# Nanobody variants against a bacterial DUSAM domain-containing protein

The starting design is a 124-residue nanobody that lays all three CDR loops against a mostly helical face of its target, a bacterial DUSAM domain-containing protein.

Target: MNEQHDWDKVREWEKRLDQDQVLAPDVTDLIRRVARDVAIPEEEAQRAVGTPIAATMLLREMSRRIREGSRRLMRAISEANRRKEAGDAAGARKILEEVLAAEIVPLYRQHVEAELSYLE

Starting design: DVQLVESGGGLVQAGGSLRLSCAASGFTFSHYLMYWGRQAPGKGREWVSGIDTTGGATAYASSVKGRFTISRDNAKNTLYLQMNNLKPEDTALYYCARRDASGSVMSRGDYDHWGQGTQVTVSS

The two are predicted to dock like this:
């Protein structure tokens, strides 16, 4: 069964949202679940679901973190692979370390740590 | 259980095209970067292409850039590789992979989860 995942739901809602929309309870529940995934404090998420405008703004921020972090990670992995192919393992490591230093999304941090373990 | 099942391989003449699919199950597909790799006879595993969680960013090995296109459909939990202008050196077992983000240590560049692969054979 192909059910839509939480992060996909956030991206679909971000595409369709108007600041005037009334939010259903399932959307506020989605926001609380995804906020944890993308390093948004629980209290910030709780405040945001209190109004449709704030909830919309938080959905857009969560969607941005998912997209931006994913793109940063893929670009870094690509460049690290090129450096490794060229015999520059130290350069590959530095690129990944720089991403790890800036990334806050827990799942993306775990991916970078795994990529770093590959270089050893 | 994480499961990745590749399909779409076959025999094709040089210059031809194939489209590979990878059906994923047992994990939240949209949370993971996905990869295609390949292994030619007598050689180690080679990274071919990767794609971010949304499909917005992609990367390719220099040997396939411009000829191969990776894509994903998160609603169908499926990863794709469109291979055009195929060359005899593209002959390999092609597999999709997800890197384990649970903190497992992988040696020698092995992915933690990958499928059994689909054979692509390009004749000259």
């Amino acid at each position: 069964m192909n059910e839509q995942h939480d992060w996909d739901k956030v991206r679909e809602w971000e595409k369709r949202l108007d600041q005037d929309q009334v939010l259903a309870p399932d959307v506020t529940d989605l926001i609380r679940r995804v906020a944890r995934d993308v390093a948004i404090p629980e209290e910030e998420a709780q405040r945001a679901v209190g109004t449709p405008i704030a909830a919309t703004m938080l959905l857009r921020e969560m969607s941005r973190r998912i997209r931006e972090g994913s793109r940063r990670l893929m670009r870094a992995i690509s460049e690290a692979n090129r450096r490794k192919e060229a015999g520059d393992a130290a350069g590959a490591r530095k690129i990944l370390e720089e991403v790890l230093a800036a990334e806050i999304v827990p799942l993306y941090r775990q991916h970078v740590e795994a990529e770093l373990s590959y270089l050893e | 259980d994480v499961q990745l099942v590749e399909s779409g391989g076959g025999l094709v003449q040089a210059g031809g095209s194939l489209r590979l699919s990878c059906a994923a199950s047992g994990f939240t597909f949209s949370h993971y970067l996905m990869y295609w790799g390949r292994q030619a006879p007598g050689k180690g595993r080679e990274w071919v292409s990767g794609i971010d969680t949304t499909g917005g960013a992609t990367a390719y090995a220099s040997s396939v850039k411009g000829r191969f296109t990776i894509s994903r459909d998160n609603a169908k939990n499926t990863l794709y590789l469109q291979m055009n202008n195929l060359k005899p050196e593209d002959t390999a077992l092609y597999y999709c992979a997800r890197r384990d983000a649970s903190g497992s240590v992988m040696s020698r560049g092995d992915y933690d989860h990958w499928g059994q692969g689909t054979q692509v054979t390009v004749s000259s």

Numbering is sequential along each chain, not by an antibody scheme. CDR1 meets target His5, Trp7 and Leu107, CDR2 covers target Ser70 and Met74, and CDR3 reaches target Gln110, His111, Glu115 and Tyr118.

All structures and effects come from comparing computed models, not from measurement. Each mutant is built on and judged against the template, the best design so far.

## 1. Mutant A59V

Binder Ala59, in CDR2, rests against target Met74 and Ser78. In silico, the A59V mutant's affinity improves greatly over the starting design, and it becomes the template.

Valine touches only Met74, and its branched hydrocarbon probably suits the methionine better. Elsewhere, binder His31 and Asp100 gain hydrogen bonds to target His111 and Tyr118, respectively, suggesting that the wider interface resettles.

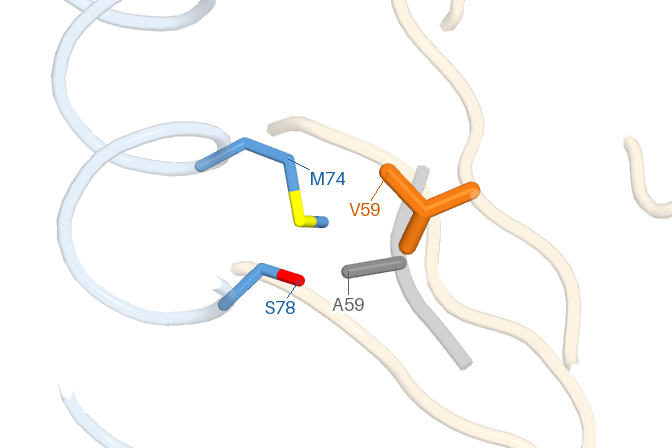
A59V beside target Met74 and Ser78, with the old side chain gray, the new one orange and target residues blue. Each close-up shows one of several predicted models, with close polar atoms joined by dashes; only those that persist from model to model count as bonds in the text.

## 2. Mutant T53Y

Binder Thr53, in CDR2, makes backbone and side-chain hydrogen bonds with target Ser70. Against the target, the T53Y form is predicted to perform far worse than the template, which stays.

The model finds no reliable placement, so the new contacts are unknown. A tyrosine ring may be too large for this polar site.

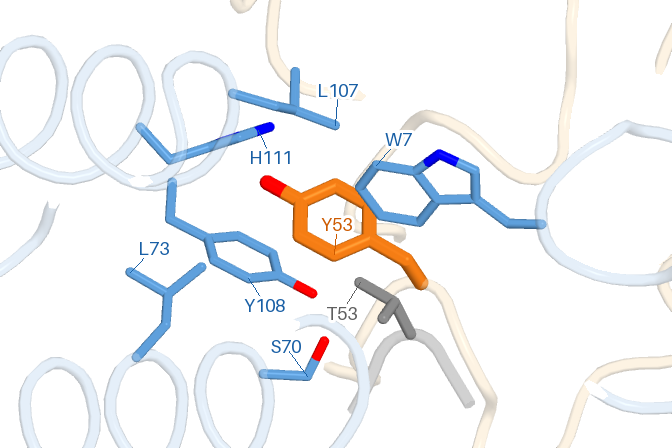
T53Y with target Trp7, Ser70 and Tyr108.

## 3. Mutant T53S, G103F, S104D

Binder Thr53 bonds to target Ser70, while CDR3 residues Gly103 and Ser104 only graze the area around target Tyr118. The modelled complex holds together far less tightly than the template's, and the mutant is dropped.

Its geometry is uncertain. The lost threonine methyl, the added ring or the new charge could each be responsible.

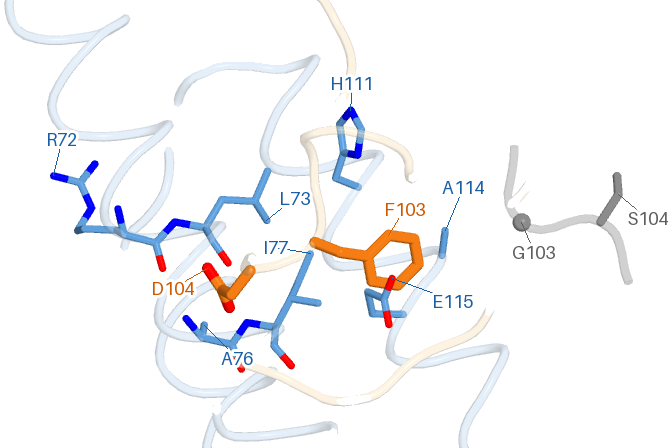
G103F and S104D laid onto the template's pose, with target Leu73, Ile77, His111 and Glu115.

## 4. Mutant S30G, T53S, Y111T

Binder Ser30 (CDR1) touches target His5 and hydrogen-bonds to target Asp8. Binder Thr53 holds target Ser70, and binder Tyr111 (CDR3) leans on target Tyr118. With these replacements introduced, predicted affinity falls sharply, so the template stands.

No dependable pose emerges. Both mutants containing T53S fare badly, which casts suspicion on it, but neither isolates it.

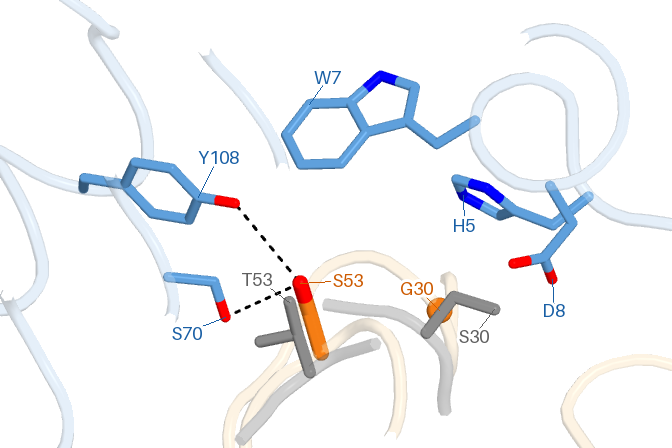
S30G and T53S with target His5, Asp8 and Ser70.

## 5. Mutant Y32F, D52E, Y111F

Binder Tyr32 (CDR1) and Tyr111 touch target His111 and Tyr118, respectively. Binder Asp52 (CDR2) hydrogen-bonds to target Ser70 and contacts target Met74. In silico, affinity declines steeply relative to the template, and nothing is kept.

The nanobody cannot be placed with confidence. The longer glutamate may overshoot Ser70, although the lost tyrosine hydroxyls could also matter.

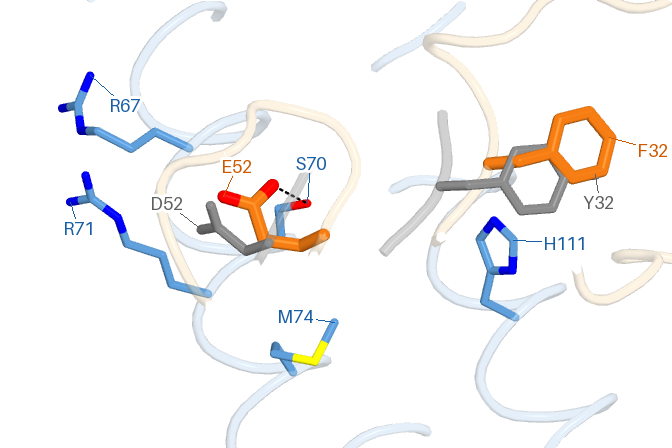
D52E and Y32F with target Ser70, Met74 and His111.

## 6. Mutant H31K

Binder His31, in CDR1, hydrogen-bonds to target His5, lies against target Leu107 and has a backbone bond with target His111. The H31K form is predicted to perform far worse than the template and is discarded.

Its binding mode is unresolved. A flexible, charged lysine probably cannot reproduce the ring's combination of packing and hydrogen bonding.

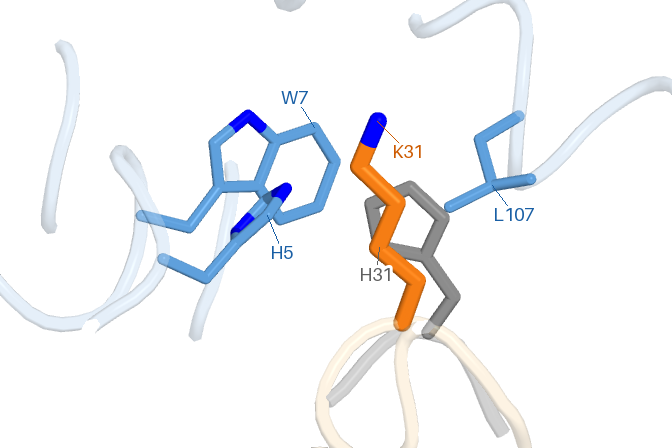
H31K with target His5, Trp7 and Leu107.

## 7. Mutant A101I, G109S

In CDR3, Ala101 touches target His111 and has a backbone hydrogen bond with target Gln110, while binder Gly109 makes no lasting contact. The mutant is predicted to bind more tightly than the template, and both replacements carry forward.

Isoleucine keeps alanine's contacts and adds packing against Gln110, whereas Ser109 stays unengaged. Binder Gly103 gains a backbone bond to target Tyr118, and binder Tyr32 leaves target His111. The larger hydrophobic side chain plausibly helps, but the two replacements are not tested separately.

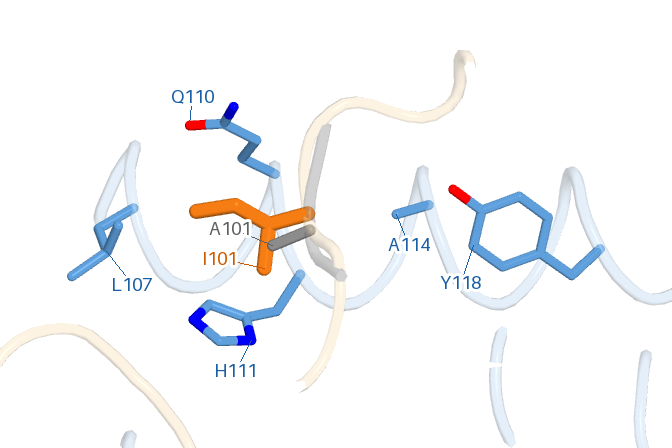
A101I with target Gln110, His111 and Ala114.

## 8. Mutant V105S

Binder Val105, in CDR3, sits against target Tyr118. With V105S introduced, computed affinity holds about steady, and the template is unchanged.

Serine makes no persistent contact, and binder Asp100 and Gly103 lose hydrogen bonds to Tyr118. These interactions appear dispensable here.

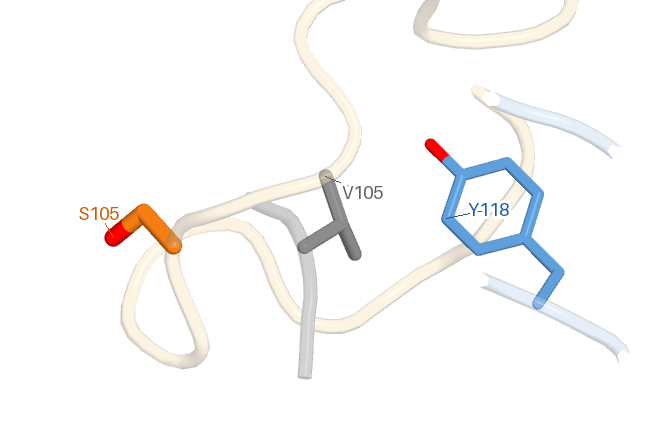
V105S with target Tyr118.

## 9. Mutant G103S

Binder Gly103 has a backbone hydrogen bond with target Tyr118. In silico, the G103S mutant's affinity is on par with the template, which stays.

Serine loses that bond, and binder Asp100 and Val105 also give up contacts with Tyr118. Binder Ile101 newly reaches target Ala114, which may compensate.

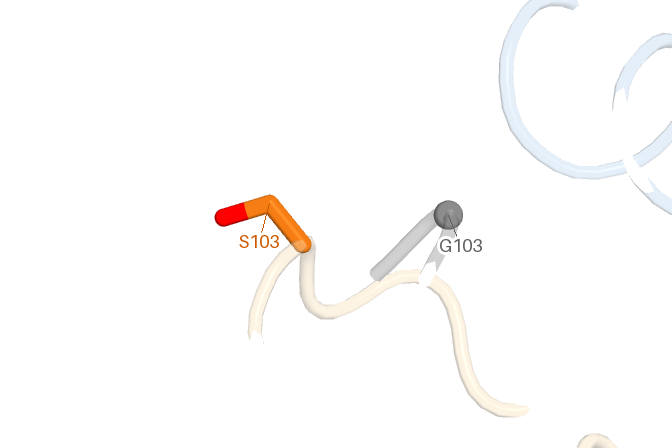
G103S with the template laid onto the mutant's pose and no target residue near enough to draw.

## 10. Mutant R99S, V105W

In CDR3, Arg99 forms a salt bridge with target Glu115, and binder Val105 touches target Tyr118. The modelled complex is far weaker than the template's, and the mutant is set aside.

Ser99 merely brushes target His111, and Trp105 finds no stable partner. Binder Ile101 shifts from target Gln110 to Leu107. Losing the charge pair is the likeliest cause, though tryptophan's bulk may contribute.

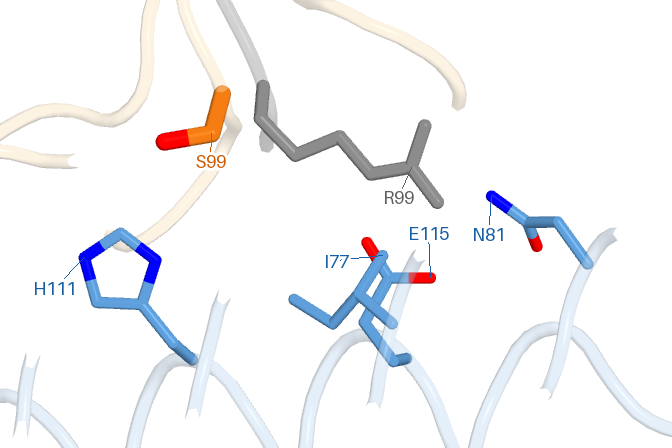
R99S with target Ile77, His111 and Glu115.

## 11. Mutant T54F, I101V, G103Y

Binder Thr54 (CDR2) rests on target Arg11, binder Ile101 on target Gln110 and His111, and binder Gly103 bonds to target Tyr118. With these replacements, predicted affinity falls, so none is kept.

Phe54 spreads across target Arg11, Arg67, Ser70 and Arg71, and binder Tyr103 meets target Ser117. However, the backbone bonds at positions 101 and 103 vanish, along with further Tyr118 contacts. The CDR3 losses may outweigh the added packing, or the ring at 54 may itself fit poorly.

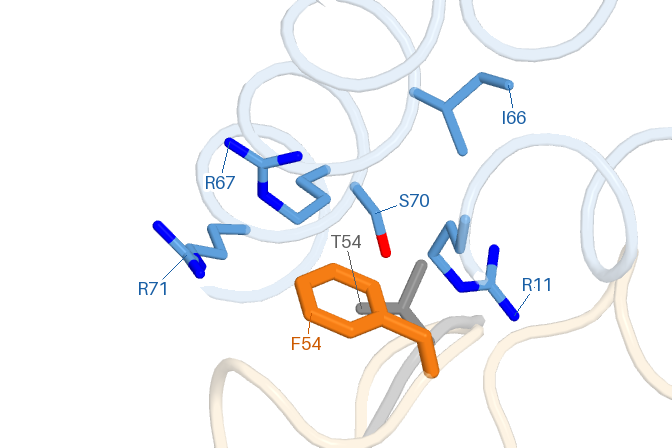
T54F with target Arg11, Arg67, Ser70 and Arg71.

## 12. Mutant T54W, S102V

Binder Thr54 contacts target Arg11, while CDR3 residue Ser102 skims target Gln110 and Tyr118. In silico, affinity declines relative to the template, which is retained.

Trp54 lies against target Arg11, Ile66 and Arg67, with a backbone bond to Arg11. Binder Val102 reaches target Ala114, but binder Gly103 and Val105 release target Tyr118. An aromatic at 54 again adds contacts without a net gain, perhaps by nudging the nanobody out of position.

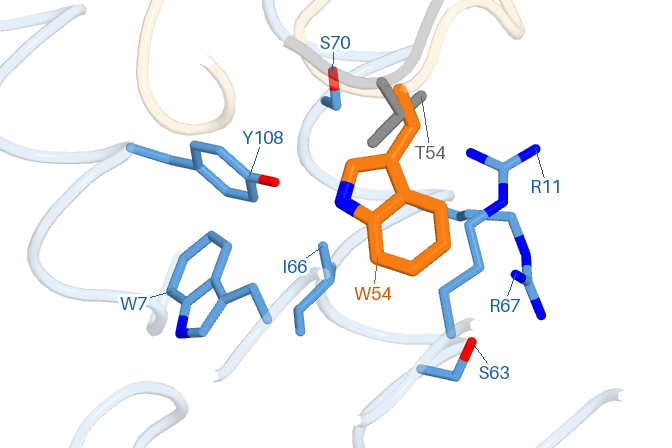
T54W with target Arg11, Ile66 and Arg67.

## 13. Mutant V105S, R108A, D110A

Binder Val105 touches target Tyr118, whereas CDR3 residues Arg108 and Asp110 have no regular partner on the target. This form is predicted to perform better than the template, and all three replacements carry forward.

Ala110 now nestles against Tyr118, Ala108 grazes it and Ser105 lets go. Binder Leu33 gains target His111, while binder Gly103 loses its Tyr118 bond. Since V105S alone is neutral, the alanines probably help, perhaps by letting an uncharged surface approach the ring.

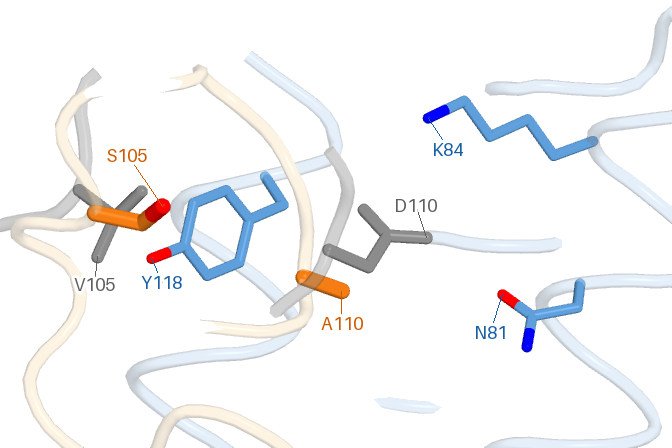
V105S and D110A with target Asn81, Lys84 and Tyr118.

## 14. Mutant D52L, I101A

Binder Asp52 bonds to target Ser70 and touches target Met74, and binder Ile101 covers target Gln110 and His111. The mutant is expected to bind far less tightly than the template and is dropped.

No trustworthy pose results. Earlier designs dock with Ala101, so suspicion falls mainly on leucine, whose side chain cannot hydrogen-bond to Ser70.

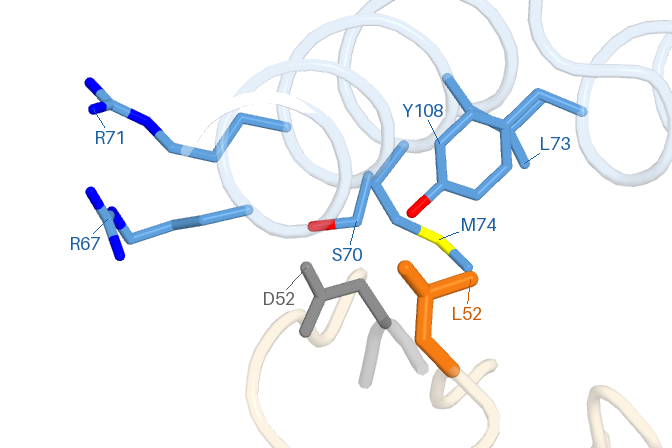
D52L with target Ser70, Arg71 and Met74.

## 15. Mutant Y35Q, V59K

Binder Tyr35 (CDR1) lightly touches target Met74 and Ile77, and binder Val59 sits on Met74. With both replacements introduced, computed affinity falls, and the template stays.

Gln35 makes no lasting contact, and Lys59 reaches target Met74 and Ser78. Binder Arg99 gains packing on target Ile77 and Glu115, but binder Leu33 and Ala57 lose target His111 and Met74, respectively. A charge beside methionine may be unfavorable, as may removal of the tyrosine ring.

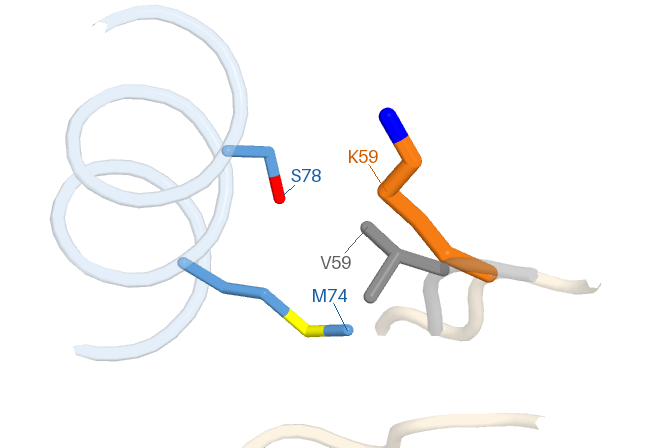
V59K with target Met74 and Ser78.

## The final design and what the target wants

The best design is mutant 13, carrying A59V, A101I, V105S, R108A, G109S and D110A. It is predicted to bind far better than the start, with a confidently modelled interface.

Final design: DVQLVESGGGLVQAGGSLRLSCAASGFTFSHYLMYWGRQAPGKGREWVSGIDTTGGATVYASSVKGRFTISRDNAKNTLYLQMNNLKPEDTALYYCARRDISGSSMSASAYDHWGQGTQVTVSS

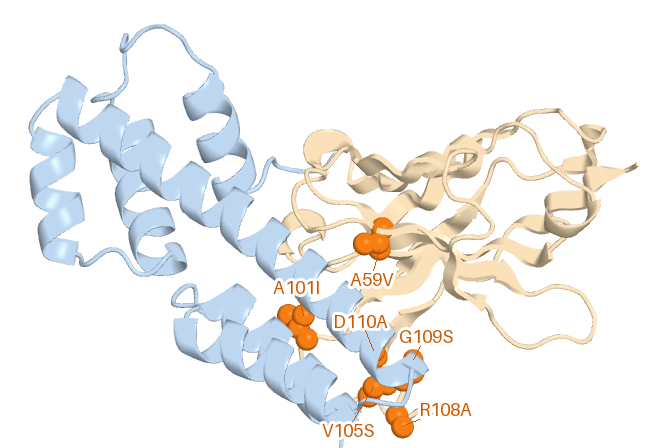
The final complex, with the target pale blue, the binder pale orange and side chains that differ from the start as orange spheres.

The predictions favor keeping the binder's polar anchors: His31 against target His5 and Leu107, Asp52 and Thr53 hydrogen-bonded to target Ser70, and Arg99 paired with target Glu115. Single replacements support His31 and Thr53, while the case for the others rests on combined mutants.

Around these anchors, the models prefer aliphatic side chains: most clearly Val59 on target Met74, and probably Ile101 on target Gln110 and His111 and Ala110 on target Tyr118. Binder positions 103 and 105 tolerate serine. The predictions argue against lysine at binder position 31 and tyrosine at 53 and, less directly, against replacing Asp52 or Arg99, serine at 53, large aromatics at 54 and lysine at 59.